Student: An exposed tryptophan sits on a helix at this site of ribonuclease H from the Parcubacteria group. What surrounds it, and how does this 70-residue minibinder meet it?

The target is MSLKSITIFTDGSSRGNPGPGGWGAVVIVGNKVTEIGGRETHTTNNRMELIGAIKALEQIQDSRNKIQVVTDSGYLVKGMTEWIHNWQKKNWKTADRKQVLNRDLWEELLALSRGKEIVWKQIGGHKGIAGNERCDAIATEFADGKKPELYAGVLENYRIRNILNVS

The starting binder is MTREERLILLKLIRQDAKEQIQANEFLIEDVERRAKSGEHGLHDEYMKYYNLKQKYKRMLEEAEKQLREA

Computed backbone of the complex, before any changes:
Amino acid sequence: MSLKSITIFTDGSSRGNPGPGGWGAVVIVGNKVTEIGGRETHTTNNRMELIGAIKALEQIQDSRNKIQVVTDSGYLVKGMTEWIHNWQKKNWKTADRKQVLNRDLWEELLALSRGKEIVWKQIGGHKGIAGNERCDAIATEFADGKKPELYAGVLENYRIRNILNVS
Amino acid sequence: MTREERLILLKLIRQDAKEQIQANEFLIEDVERRAKSGEHGLHDEYMKYYNLKQKYKRMLEEAEKQLREA
């Protein structure tokens, strides 16, 4: 079977920031779409951004497929593509010798990324990227204590027709 | 809100402020590296991160004060 392309949209939110929060992700593997999300009672926005990506990558089991993760979080993208190397090199210390915060989540992201080919794409928030808007809606509903209806099915039946447009 | 609930919230505000300060410190360092490598037009981006960092430093100080007084 040929390699499948994988696209993940992810977003996180917290009410009051900090406070109750939610995360949402849309995971697309070939022609299969899976929406996921969750709530955290006491959290921060940055933690929700990281948790959303973690939960999305957990959906991808032992895959050699190319993965594109699309998010509006500069924290997540810069962390995984630029900062993580220096953090590991300096034993998770900042330039002024403080601990890198959220190390627990960063190490989980590293573990889930091992052996995978991942491209991290930062987009502008609220730029009409359907996948980002859907993840924001999921995250917000969970942060509000709601239980959104989450899709799982074939791409052909997915109501968001331009879901694969990332630009 | 009970006293216990308020303490939980204050500790969470303290944690979020620390996270925001640190994230903006990393972003400022990125801007500084880009400037040293010759990128131009970075003043507004730098000031955005600097102002956010200062905002959260004030929030951190206030949360720590309220925790001491609780």

Tutor: That is the target's W83, flanked by Y75, K78, E82 and W87. Loops carrying P18, H42 to T44, T94 and Q99 to N102 extend the site, and the binder lays its first helix across it. Every structure and change in binding here is computed, not measured.

Student: How should the binder mutant D30K rank against the starting design?

Tutor: Far below it in predicted binding. The binder's D30 forms a salt bridge with the target's K78, though it also lies near the negative E82. With lysine, no reliable binding pose emerges, plausibly because an attraction to K78 becomes a repulsion.

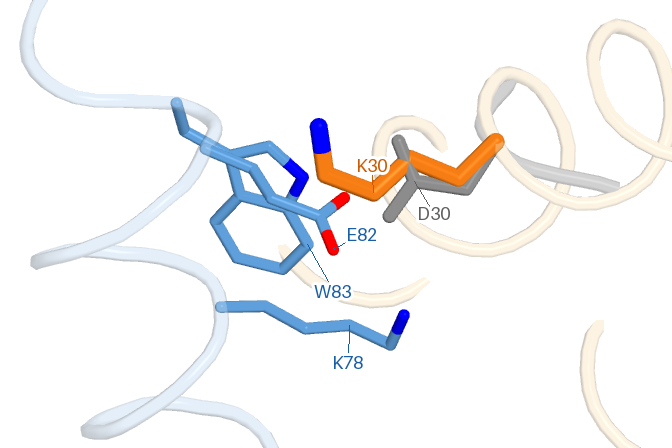
D30K laid onto the earlier design's pose near K78, E82 and W83, with the old side chain gray, the new one orange and target residues blue. In every panel, a dashed line is a polar contact in that particular model; only those that persist from model to model count as bonds in the text.

Student: What is the verdict on K18T: tighter, looser or the same?

Tutor: Looser, by prediction. The binder's K18 only grazes the target's L101, and threonine rests against it more fully, so the contacts don't explain the loss. A β-branched residue may suit the helix less well.

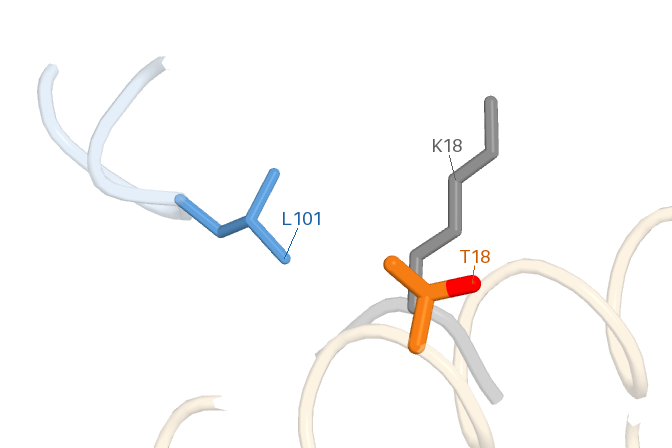
K18T beside the target's L101.

Student: Does L9R strengthen or weaken the complex?

Tutor: It is predicted to strengthen it greatly. The binder's L9 has no lasting contact with the target, and arginine just brushes the target's P18, too little to explain such a gain. The L9R mutant becomes the best design so far, and the next swap builds on it.

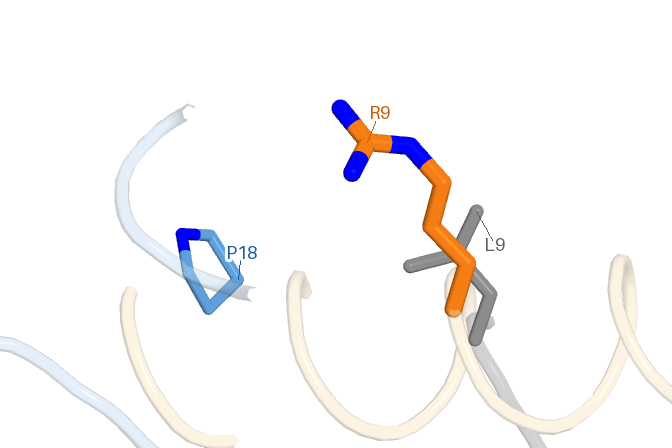
L9R beside the target's P18.

Student: Where does F26M rank against that design?

Tutor: Below it, in the predictions. The binder's F26 nestles against the target's W83, W87 and T94. Methionine keeps the tryptophans but loses T94, which suggests that a flexible chain fills this space less well than a flat ring.

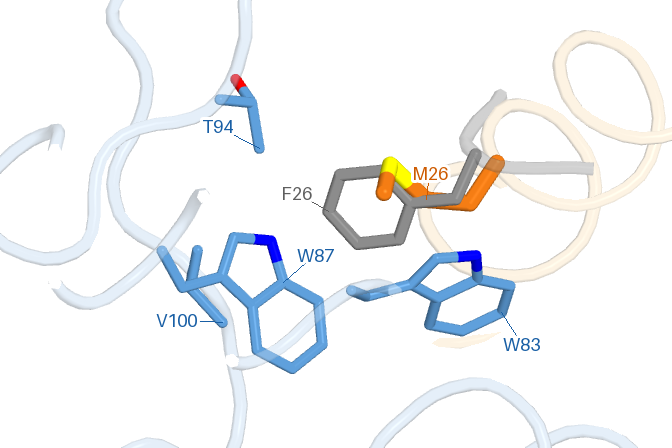
F26M among the target's W83, W87, T94 and V100.

Student: Is K18F tighter, looser or the same?

Tutor: The computed binding is looser. Phenylalanine skims the target's L101 just as lysine does, adding hydrophobic surface without more packing. Both swaps here remove a positive charge, which might matter, but the contacts offer no clear reason.

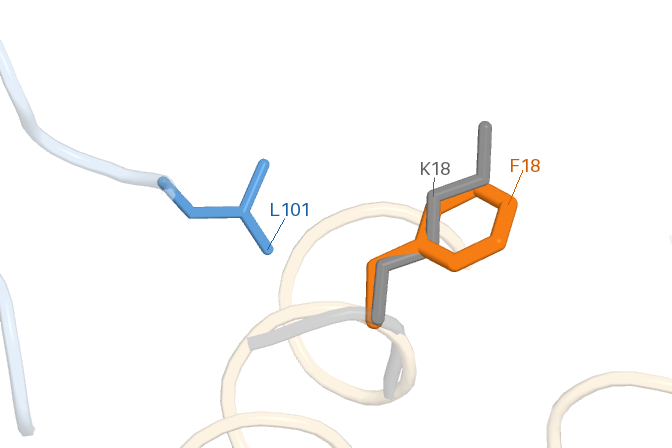
K18F next to the target's L101.

Student: And does L12Y strengthen the complex or weaken it?

Tutor: It is expected to weaken it sharply. The binder's L12 fits against the target's P18, H42 and T43. Tyrosine keeps T43 and reaches T44, but gives up P18 and H42. Its longer, rigid side chain probably cannot settle where leucine does.

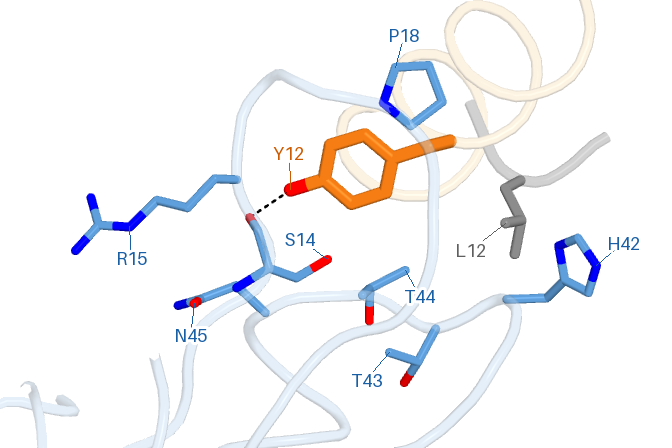
L12Y with nearby target residues including P18, H42, T43 and T44.

Student: How does R9A compare with the best design so far?

Tutor: It ranks lower in predicted binding. Alanine loses the light touch on the target's P18. Since arginine beats both leucine and alanine, its reach or charge seems to help, beyond simply removing an exposed leucine. R9 stays.

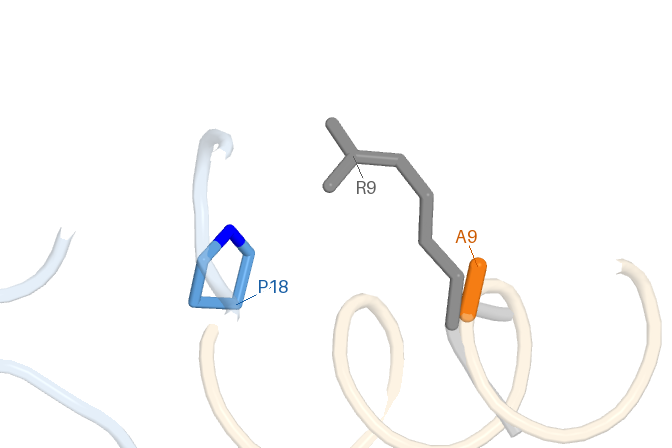
R9A near the target's P18.

Student: What verdict does Q20T get?

Tutor: Looser, as modelled. The binder's Q20 just reaches the target's N46, while the shorter threonine makes no consistent contact. That faint touch may count, or branching may again be awkward in the helix.

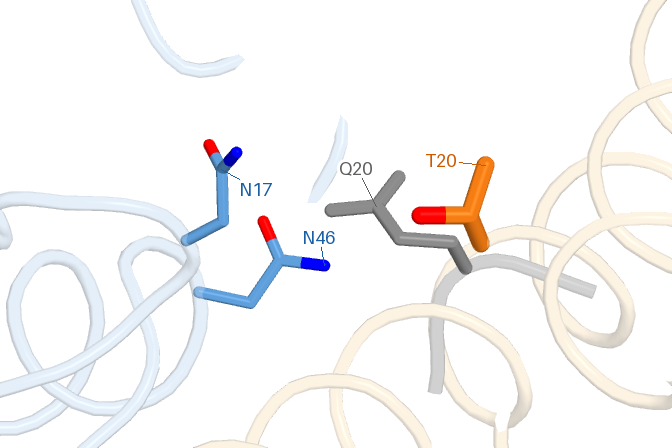
Q20T near the target's N17 and N46.

Student: Does F26L make the complex stronger or weaker?

Tutor: Weaker, the prediction says. Like methionine, leucine keeps the target's W83 and W87 but misses T94. Elsewhere, the binder's D30 loses a hydrogen bond to W83, and its R34 comes near the target's like-charged K78. Hydrophobicity alone seems insufficient at position 26.

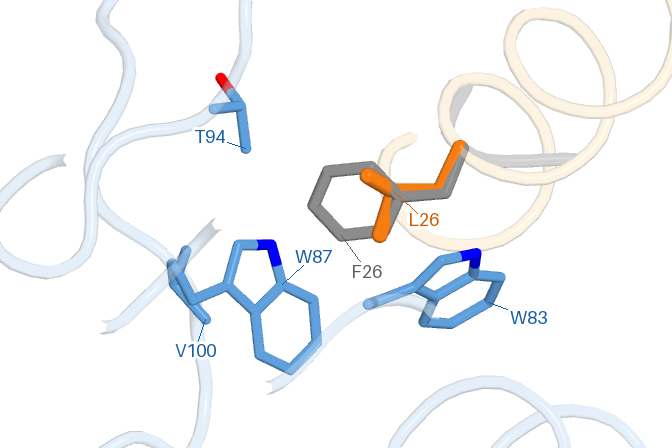
F26L among the target's W83, W87, T94 and V100.

Student: Where should E19Y be placed relative to the best design so far?

Tutor: Far below it in computed binding. The binder's E19 hydrogen-bonds to the target's T44 and N102 while lying against T44 and L101. The tyrosine mutant finds no dependable pose, and a bulky ring is presumably a poor substitute in this polar niche.

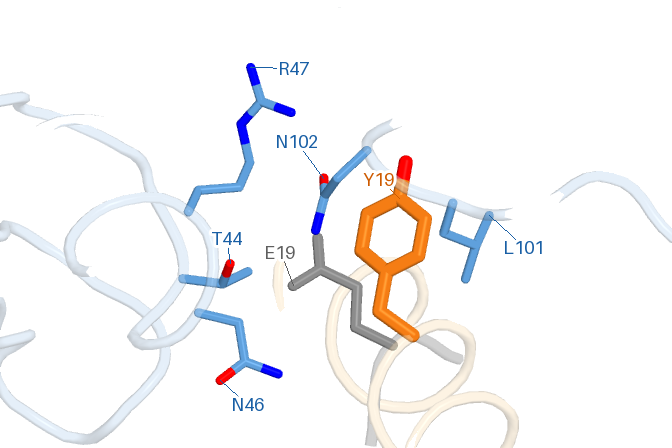
E19Y laid onto the earlier design's pose, near the target's T44, R47, L101 and N102.

Student: Tighter, looser or unchanged for D16N?

Tutor: Predicted to be looser. The binder's D16 sits against the target's P18 and T44, whereas asparagine only brushes T44 and N45. The hydrogen bond from the binder's D30 to the target's W83 also disappears. The side chains are similar in size, so the charge may help seat the helix.

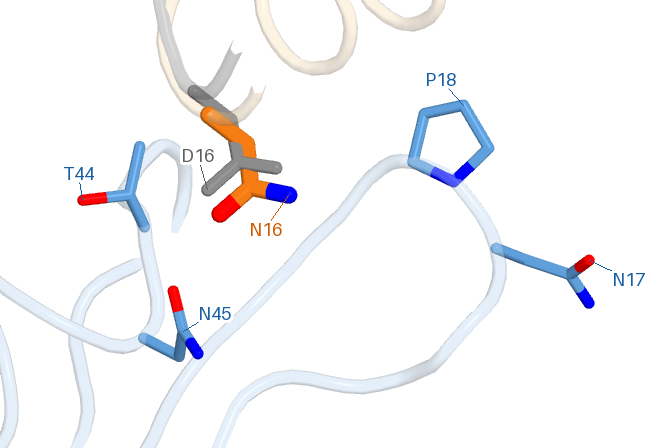
D16N beside the target's P18, T44 and N45.

Student: Does Q20E strengthen or weaken the complex?

Tutor: It weakens the modelled complex. Glutamate grazes the target's N46 as glutamine does, but the binder's L12 loses contact with the target's T43. Keeping the touch on N46 is therefore not enough, and the added charge may shift the helix.

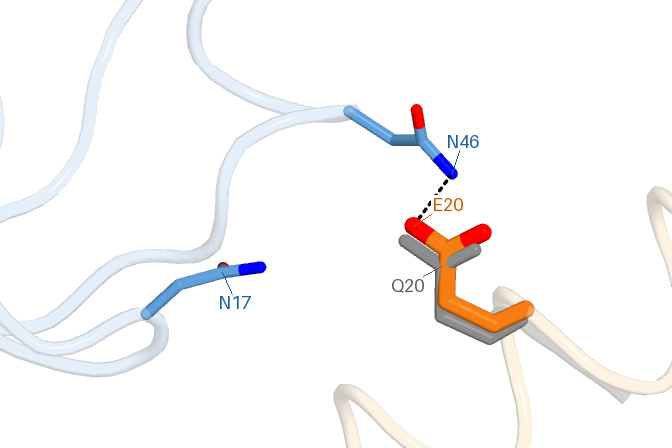
Q20E near the target's N17 and N46.

Student: How does E64L rank?

Tutor: About level with the best design so far in predicted binding. Position 64 is on the binder's second helix, where neither glutamate nor leucine keeps contact with the target, which likely explains the indifference. The swap is not kept.

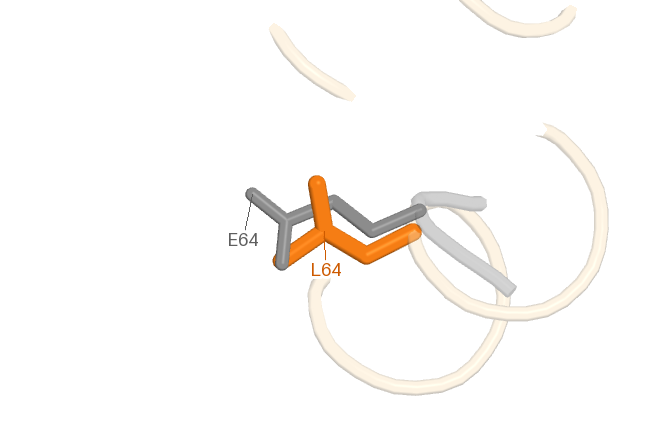
E64L, with no target residue close enough to be drawn.

Student: What is the call on F26I?

Tutor: Much looser, by prediction. In place of phenylalanine's fit against the target's W83, W87 and T94, there is no trustworthy pose. Isoleucine lacks the ring, as methionine and leucine do, and its branch beside the backbone may explain why it fares worse still.

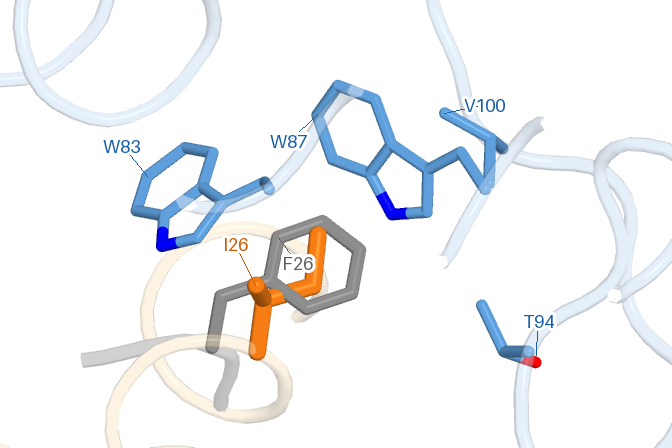
F26I with the target's W83, W87, T94 and V100.

Student: Is the complex stronger or weaker with Q22S?

Tutor: It is expected to be far weaker. The binder's Q22 lies along the target's T94, V100 and L101, and hydrogen-bonds to the backbone of Q99 and L101. With serine, the binder has no convincing placement. Serine is polar too, but probably too short to reach that backbone.

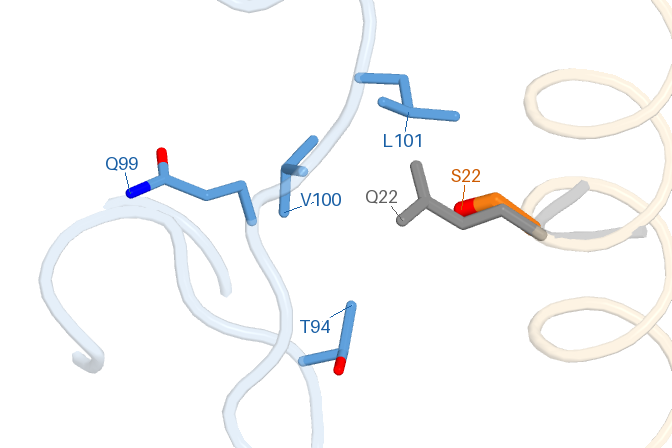
Q22S laid onto the earlier design's pose, beside the target's T94, Q99, V100 and L101.

Student: Where does A23G stand against the best design so far?

Tutor: Far beneath it, as computed. The methyl group of the binder's A23 presses on the target's Y75, and with glycine the pose becomes uncertain. Glycine removes that methyl and tends to loosen helices, and either effect could be responsible.

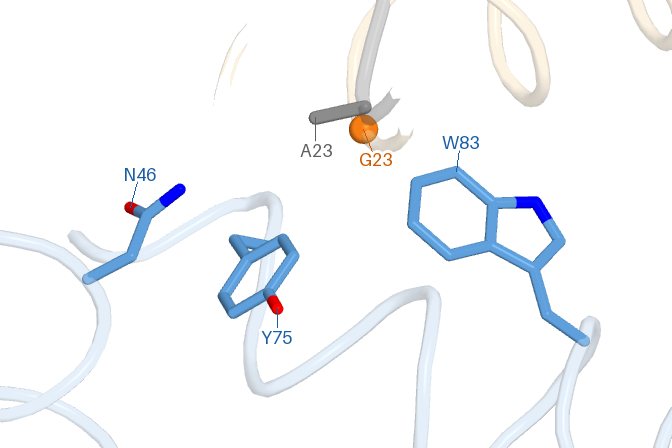
A23G near the target's N46, Y75 and W83.

Student: Does L27F come out tighter, looser or the same?

Tutor: Tighter, in the predictions. The binder's L27 rests on the target's K78 and W83. Phenylalanine keeps both and also reaches G74. Glycine has no side chain, so it likely leaves room for a broad ring to lie against the target's helix. L27F joins L9R in the best design so far.

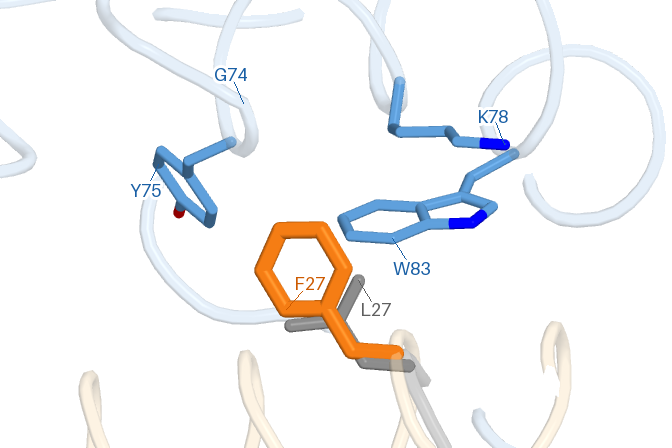
L27F against the target's G74, Y75, K78 and W83.

Student: Does D30G strengthen or weaken that complex?

Tutor: Neither, with predicted binding about the same. Glycine gives up the salt bridge to the target's K78, but also removes the like charge near E82, which it only grazes. Meanwhile the binder's R33 gains a salt bridge with E82. These effects may cancel, so losing the acid seems tolerable where reversing its charge is not. D30 stays.

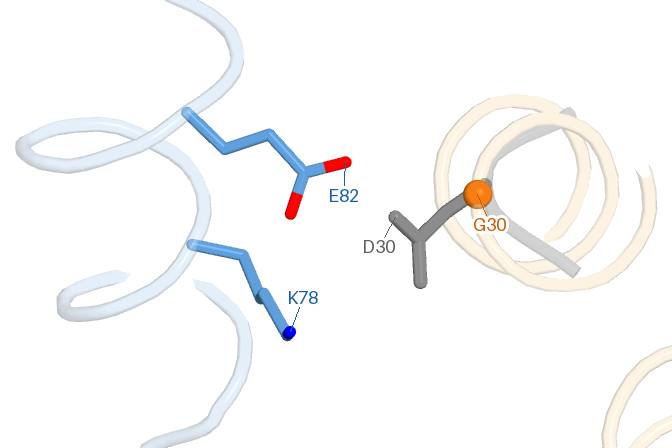
D30G near the target's K78 and E82.

Student: How should E19Q rank against the best design so far?

Tutor: Far lower in predicted binding. The binder's glutamate hydrogen-bonds to the target's T44 and N102, and glutamine yields no reliable pose despite its similar shape. Bulk alone therefore cannot explain both this and E19Y. Both remove the carboxylate, so its charge or its way of accepting hydrogen bonds probably matters.

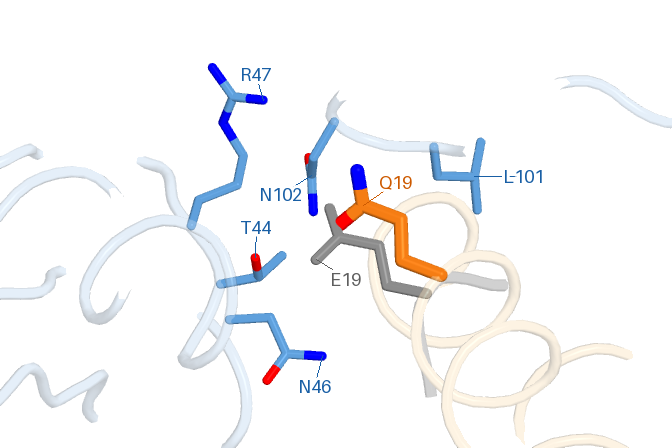
E19Q laid onto the earlier design's pose, near the target's T44, R47, L101 and N102.

Student: Which design is best overall?

Tutor: L9R+L27F, which is predicted to bind far better than the start and has a confidently modelled interface.

Its sequence is MTREERLIRLKLIRQDAKEQIQANEFFIEDVERRAKSGEHGLHDEYMKYYNLKQKYKRMLEEAEKQLREA

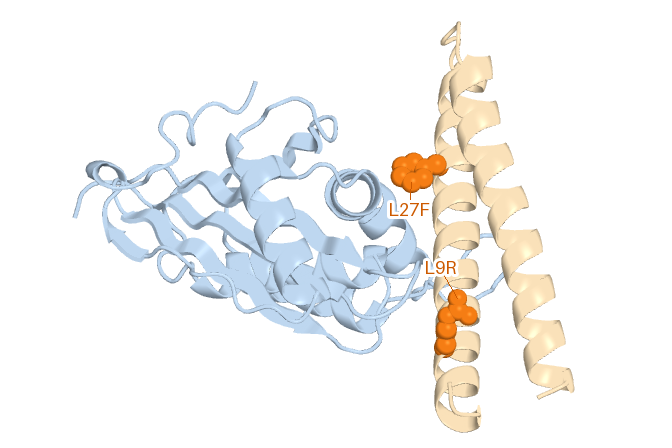
The whole final complex, with the target pale blue, the binder pale orange and the side chains changed by L9R+L27F as orange spheres.

Student: So what does this target want from a binder?

Tutor: The predictions favor a helix that combines close packing with precisely placed polar groups. Around the target's W83, they favor aromatic rings: the binder's F26 against W83, W87 and T94, and F27 against G74, K78 and W83. Nearby, A23 offers a methyl group to the target's Y75.

In the middle, they favor an acid at binder position 19 for the target's T44 and N102, and a glutamine at 22, long enough to reach the backbone of Q99 and L101. Toward the target's P18, they favor the binder's L12, D16 and R9, although arginine's advantage is largely unexplained. The binder's I8 and I13 also make contact there, but no swap tests them. K18 and Q20 outdo their replacements despite only faint contacts.

The predictions argue most strongly against lysine at binder position 30, facing the target's K78, and against tyrosine at 12, losing the acid at 19, shortening 22 or 23, and isoleucine at 26. Even methionine or leucine at 26 falls short of the ring.